Side-chain choices in a nanobody against a LexA DNA-binding domain protein

The starting design is a nanobody modelled against helices and an adjoining loop of its target, a LexA repressor DNA-binding domain-containing protein from Paenibacillus. Every structure and binding effect described here is predicted by computation, not measured.

Target: MTTKSIADKPLSRRQQEVYDFIADFIDSKGYGPSIREIADAFMFESPSSAFSHVDMLIRKGYLNHKAGGVRTLSLTDKSGRRIAMVSQAGVMEWIAQQSNQHAKDAAVYALLTDLQDGIQTGRIC

Starting nanobody: QLQLVESGGGLVQAGGSMRLSCAASRNVEGYTMGWHRQAPGKQRELVAKGFDDKTKYADSVKGRFTISRDNTKNTVYLQMNSLKVEDTAVYYCAAGKYATNLPYWGQGTQVTVSS

In silico complex, binder last:
Amino acid sequence: MTTKSIADKPLSRRQQEVYDFIADFIDSKGYGPSIREIADAFMFESPSSAFSHVDMLIRKGYLNHKAGGVRTLSLTDKSGRRIAMVSQAGVMEWIAQQSNQHAKDAAVYALLTDLQDGIQTGRIC
Amino acid sequence: QLQLVESGGGLVQAGGSMRLSCAASRNVEGYTMGWHRQAPGKQRELVAKGFDDKTKYADSVKGRFTISRDNTKNTVYLQMNSLKVEDTAVYYCAAGKYATNLPYWGQGTQVTVSS
């Protein structure tokens, strides 16, 4: 029996919060935040606290860092965050196209209609 | 959607004390909560903010004002002691996930300090 590696351990609450900030920042800006921006967002008294959180997120497989550049933090696929960021409008258009292709199949059409309603009403997020 | 409602403002004599409350429409654990104020003709300014066990105060209120919260009541407080006429302002409760951006704001409550 093996013990869990650090990559298998769940994020602490604070680690999850720091990850979410980095992900939100990248979503809005198109590039990763600096260590100072992370420290300011969480009222850390020193940049070493921000470094420690970022290092742990990299070691747990949630972030990548690219040497030789400024603002080089990026998300990995581990959380599914990047995959989950498909456009709702794009998904809805795809569903509409599938409904048209399967208009004569009542069971398929009903399922696609229910999926569309679930997304529109927030029942499926 | 997070809604914030301030209460507890009013008229108070200089040197007196007052406690403001801010009721949140849902659980705010993990949010930065803050108080800002705007005096007539002036820009809105930070008074106090808190996240977890960390607090920051404007220099003009340090030692006189204390921010606190009760997460079981979804309420944040501002205890204001040794009030001065220059503390007269509309006080706003604000909240956000990160200390650098507080997008949710209340309507404000008037505090008037008379000499």

Numbering runs sequentially along each chain, without an antibody scheme. In the binder's CDR3 loop, Y98 lies against target F21 and F42 and hydrogen bonds to D24 and the F21 backbone. Binder K97 forms a salt bridge with that same D24, while A99 and T100 cover target D40, A41 and M43. In CDR2, K49 and K54 rest on target M43, F51 meets target R14 and F42, and D52 pairs with the charge of R14. Each candidate is made from the best design so far, called the parent, and compared with it.

Q: What does the binder swap Y98I do in CDR3?

A: It is predicted to be deleterious. Isoleucine stays hydrophobic but lacks the ring that meets target F21 and F42, and has no hydroxyl for hydrogen bonding. The candidate cannot be placed reliably, so this explanation is an inference.

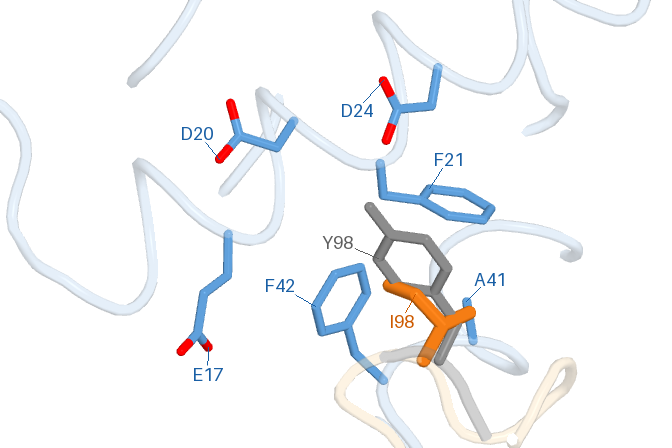
Y98I near target F21, D24 and F42, with the old side chain gray, the new one orange and target residues blue. Only one of the repeated predictions is pictured each time, with dashes for its possible hydrogen bonds; some don't hold up in repeat predictions, and the text doesn't count them.

Q: How does T100P fare, further along that loop?

A: It gives a large predicted loss. Threonine rests against target D40 and A41, whereas the proline candidate has no dependable pose. Proline's constrained backbone may distort the loop.

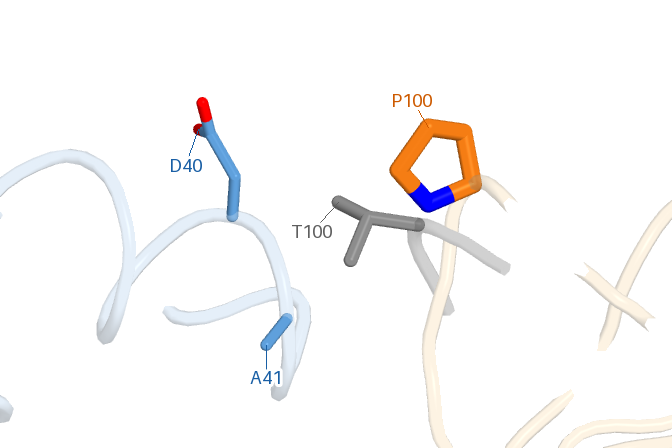
T100P laid onto the parent's pose, beside target D40 and A41.

Q: What about T55A+Y98G, spanning CDR2 and CDR3?

A: The pair is expected to reduce affinity sharply, and its placement is uncertain. Binder T55 only grazes target M43, while glycine removes the whole Y98 side chain. The latter is the likelier cause, though the swaps are not tested separately.

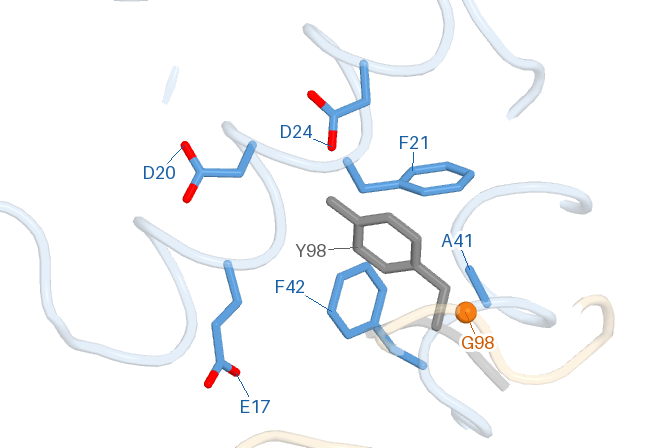
Y98G laid onto the parent's pose, near target F21, D24 and F42.

Q: What happens with Y98R?

A: It is predicted to be strongly deleterious. Arginine could in principle pair with target D24, but no convincing complex emerges. A flexible, charged chain seems a poor substitute for a ring beside target F21 and F42.

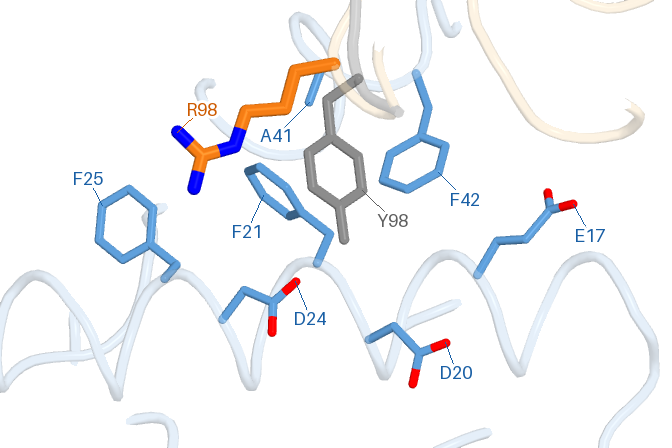
Y98R with target F21, D24, F25 and F42.

Q: How does A99K, a longer and charged CDR3 side chain, compare?

A: A large loss is predicted. Alanine sits against target A41 and M43, close enough for a backbone-to-backbone hydrogen bond with A41. Lysine leaves the pose unresolved, perhaps because its bulk prevents that close approach.

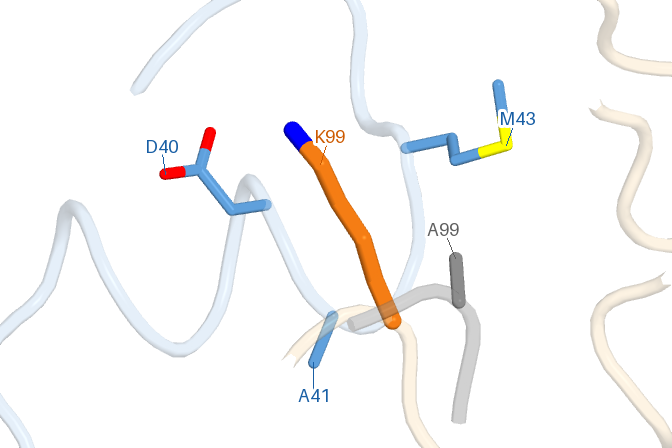
A99K with target D40, A41 and M43.

Q: What follows from reversing a CDR2 charge with K56D?

A: The swap is predicted to be neutral, and the parent stays. Lysine and aspartate both merely brush target M43, so charge here appears to matter little.

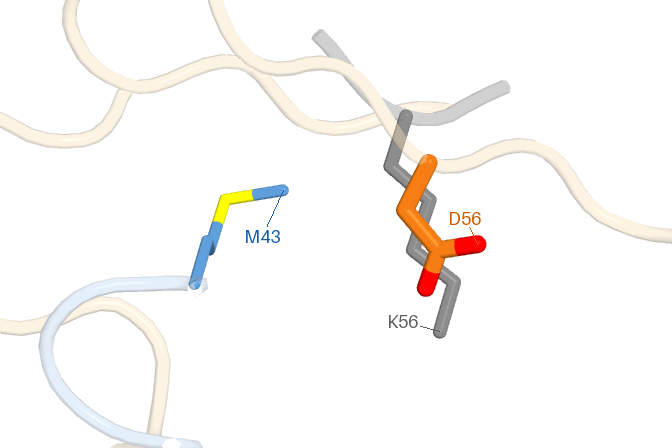
K56D beside target M43.

Q: And K54L, in the same loop?

A: It is expected to reduce affinity. Lysine lies against target M43, and although leucine might seem a natural partner for methionine, the candidate has no trustworthy placement. Lysine's reach or charge may matter.

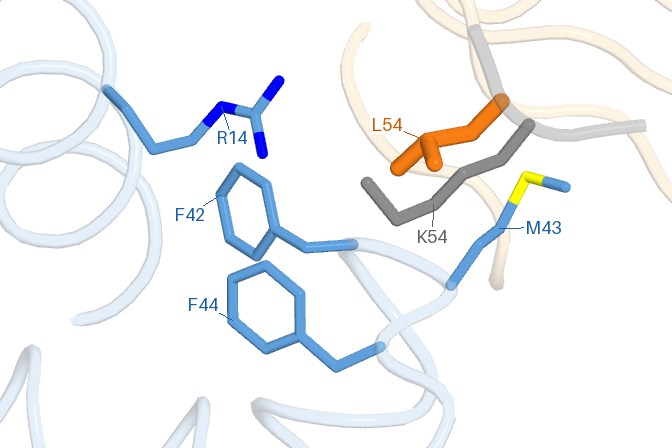
K54L with target R14, F42, M43 and F44.

Q: What does E29D+G30H do in CDR1?

A: It is predicted to be beneficial and becomes the parent. Binder position 29 only skims target R13 with either acid. Glycine 30 has no steady contact, but histidine leans on R13 and hydrogen bonds to target E17. That added surface plausibly helps, though neither swap is tested alone.

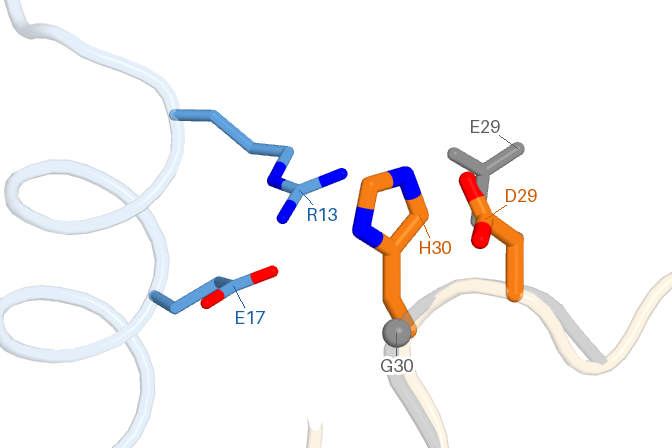
E29D+G30H with target R13 and E17.

Q: How does F51Q, trading a CDR2 ring for an amide, turn out?

A: It brings a predicted gain and is carried forward. In the parent, phenylalanine rests on target R14, whereas glutamine settles against target F42. Binder H30 loses its hydrogen bond to target E17, so the contacts alone do not explain the gain.

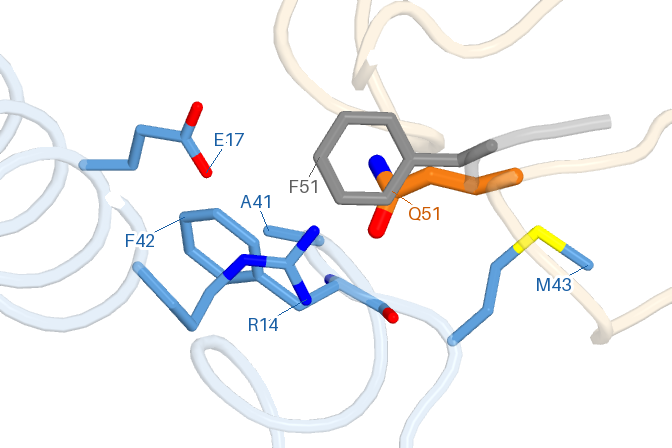
F51Q with target R14, E17, A41 and F42.

Q: What does Y98L do to this parent?

A: It is expected to reduce affinity greatly. Tyrosine now touches target A41 as well as F21 and F42, and keeps its hydrogen bonds. Leucine yields no reliable pose, again suggesting that hydrophobicity alone is insufficient here.

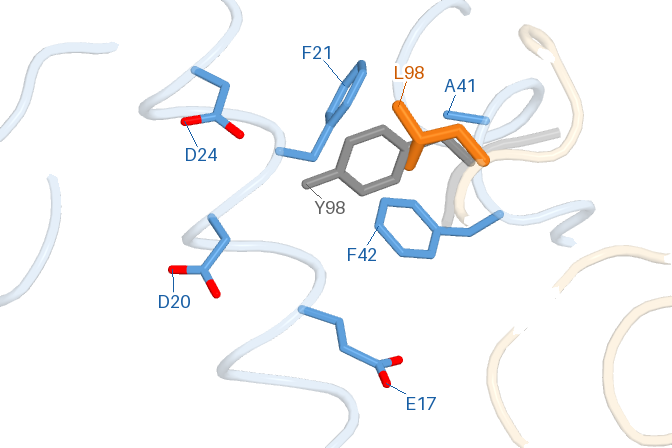
Y98L with target F21, D24, A41 and F42.

Q: What if CDR2 takes an aromatic side chain through K54F?

A: The result is a predicted loss. Lysine contacts target M43 and F44, while phenylalanine keeps only M43. Elsewhere, binder H30 regains its hydrogen bond to target E17 and binder K97 its salt bridge to target D24, but binder D52 comes close to the like-charged E17. That repulsion and the lost packing may outweigh the added bonds.

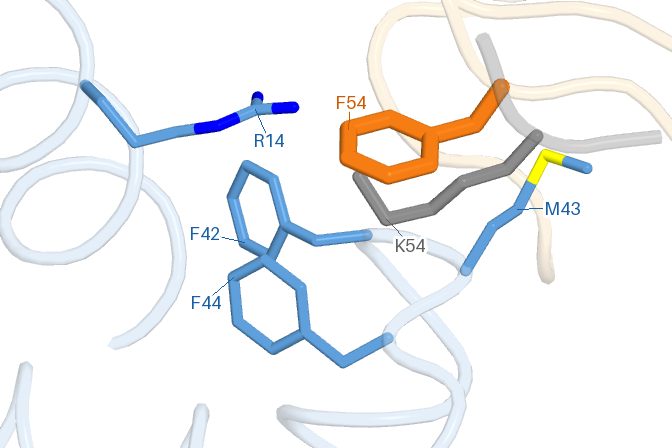
K54F with target R14, F42, M43 and F44.

Q: How does G50F, also in CDR2, fare?

A: It is predicted to be strongly deleterious. Both residues hardly reach target M43, so the contacts offer no explanation. A bulky ring in place of glycine might strain the nanobody's own loop.

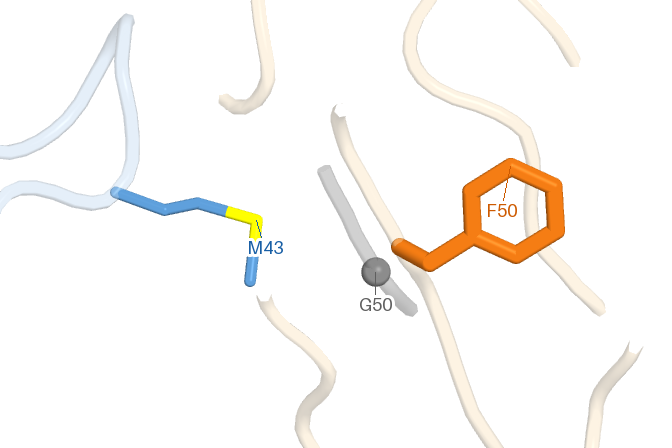
G50F beside target M43.

Q: Back in CDR3, what is the effect of T100M?

A: Affinity is expected to fall steeply. Threonine fits against target D40 and A41, but the methionine candidate cannot be positioned with confidence. A longer chain with no hydroxyl may not suit this spot.

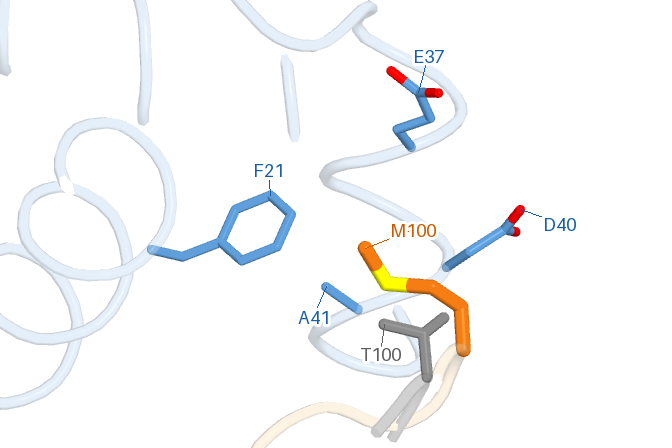
T100M with target F21, E37, D40 and A41.

Q: And its neighbour, with A99Q?

A: This is a large predicted loss. No firm pose replaces alanine's close fit against target A41 and M43. Since uncharged glutamine fares much as lysine does, size is a likelier problem than charge.

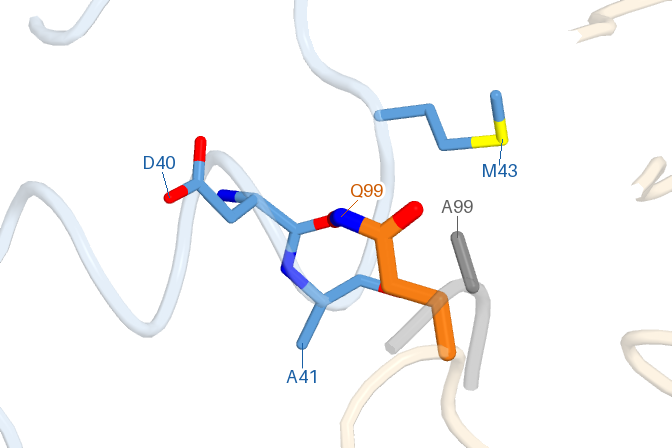
A99Q with target D40, A41 and M43.

Q: What comes of D52Y in CDR2?

A: It is expected to enhance affinity and joins the parent. Aspartate's salt bridge with target R14 gives way to a tyrosine that lies against R14 and E17 and hydrogen bonds to E17. Binder Q51 also gains a hydrogen bond to the target A41 backbone. A neutral, polar ring may suit these adjacent opposite charges better than an acid, which attracts one and repels the other.

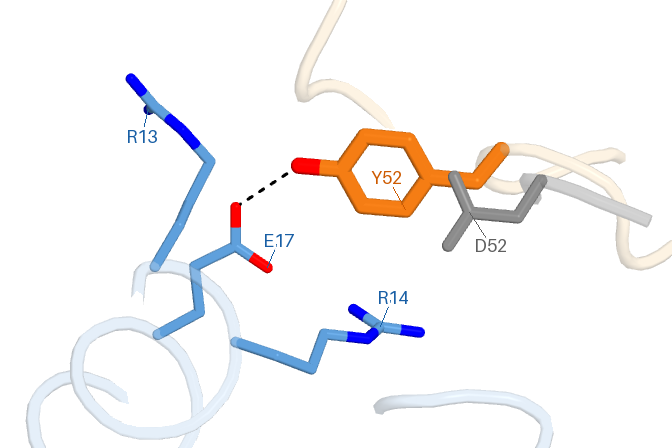
D52Y with target R13, R14 and E17.

Q: How does Q51R behave next to that tyrosine?

A: It is predicted to be deleterious. Arginine keeps the contact with target F42 and forms a salt bridge with target E17, but gives up glutamine's hydrogen bonds to target R14 and the A41 backbone. The new charge pair apparently does not repay that cost.

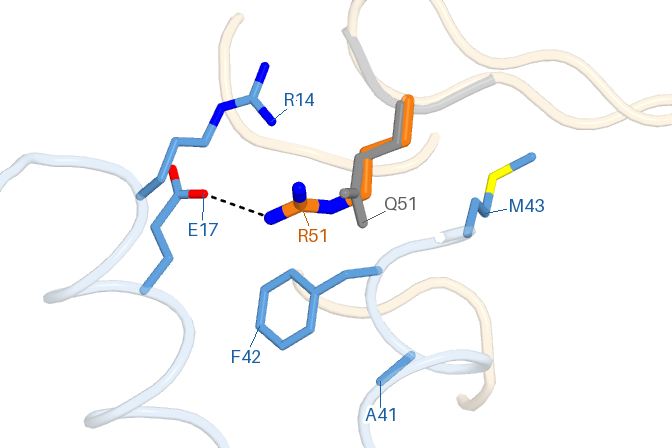
Q51R with target R14, E17, A41 and F42.

Q: What does shortening a CDR3 side chain with T100A do?

A: It produces a large predicted loss. Alanine still meets target D40 but no longer reaches A41. Taken with proline and methionine, this suggests that threonine's particular shape or hydroxyl matters.

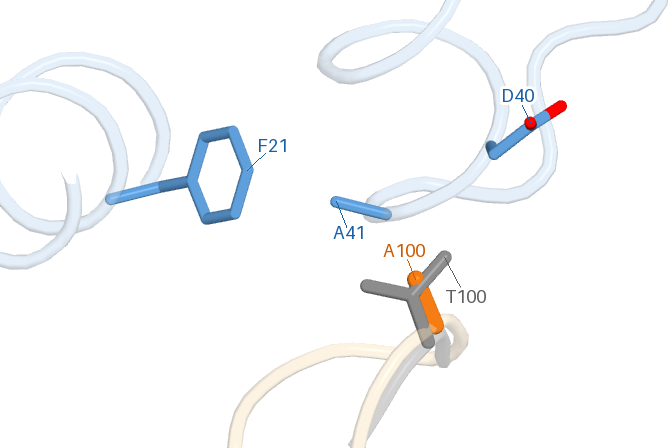
T100A with target F21, D40 and A41.

The best design overall carries E29D+G30H+F51Q+D52Y. It is predicted to be far better than the start, with moderate confidence in its modelled interface.

Final nanobody: QLQLVESGGGLVQAGGSMRLSCAASRNVDHYTMGWHRQAPGKQRELVAKGQYDKTKYADSVKGRFTISRDNTKNTVYLQMNSLKVEDTAVYYCAAGKYATNLPYWGQGTQVTVSS

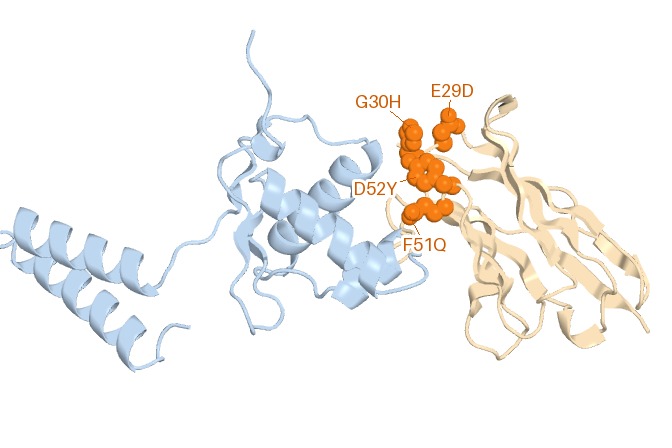
The whole final complex, with the target pale blue, the binder pale orange and side chains that differ from the start as orange spheres.

For this target, the predictions favor a CDR3 that keeps Y98, A99 and T100. Tyrosine supplies a ring for target F21 and F42, along with hydrogen bonds to D24 and the F21 backbone. Small alanine appears to let the binder's backbone reach target A41, and threonine covers target D40 and A41. Every candidate that alters these positions is a predicted loss, although no other aromatic residue is tried at 98.

Around the target's charged R13, R14 and E17, the predictions favor side chains that can both pack and hydrogen bond. In the final model, binder H30, introduced together with D29, does both with R13, and binder Y52 spans R14 and E17. Binder Q51 links R14 to the target A41 backbone, while binder K49 and K54 lie against target M43.

The predictions argue against leucine or phenylalanine at binder position 54, a bulky ring at 50, arginine at 51 and long side chains at 99. They also caution against choosing a residue for its salt bridge alone, since at both 51 and 52 a neutral, polar side chain is preferred to the charged one.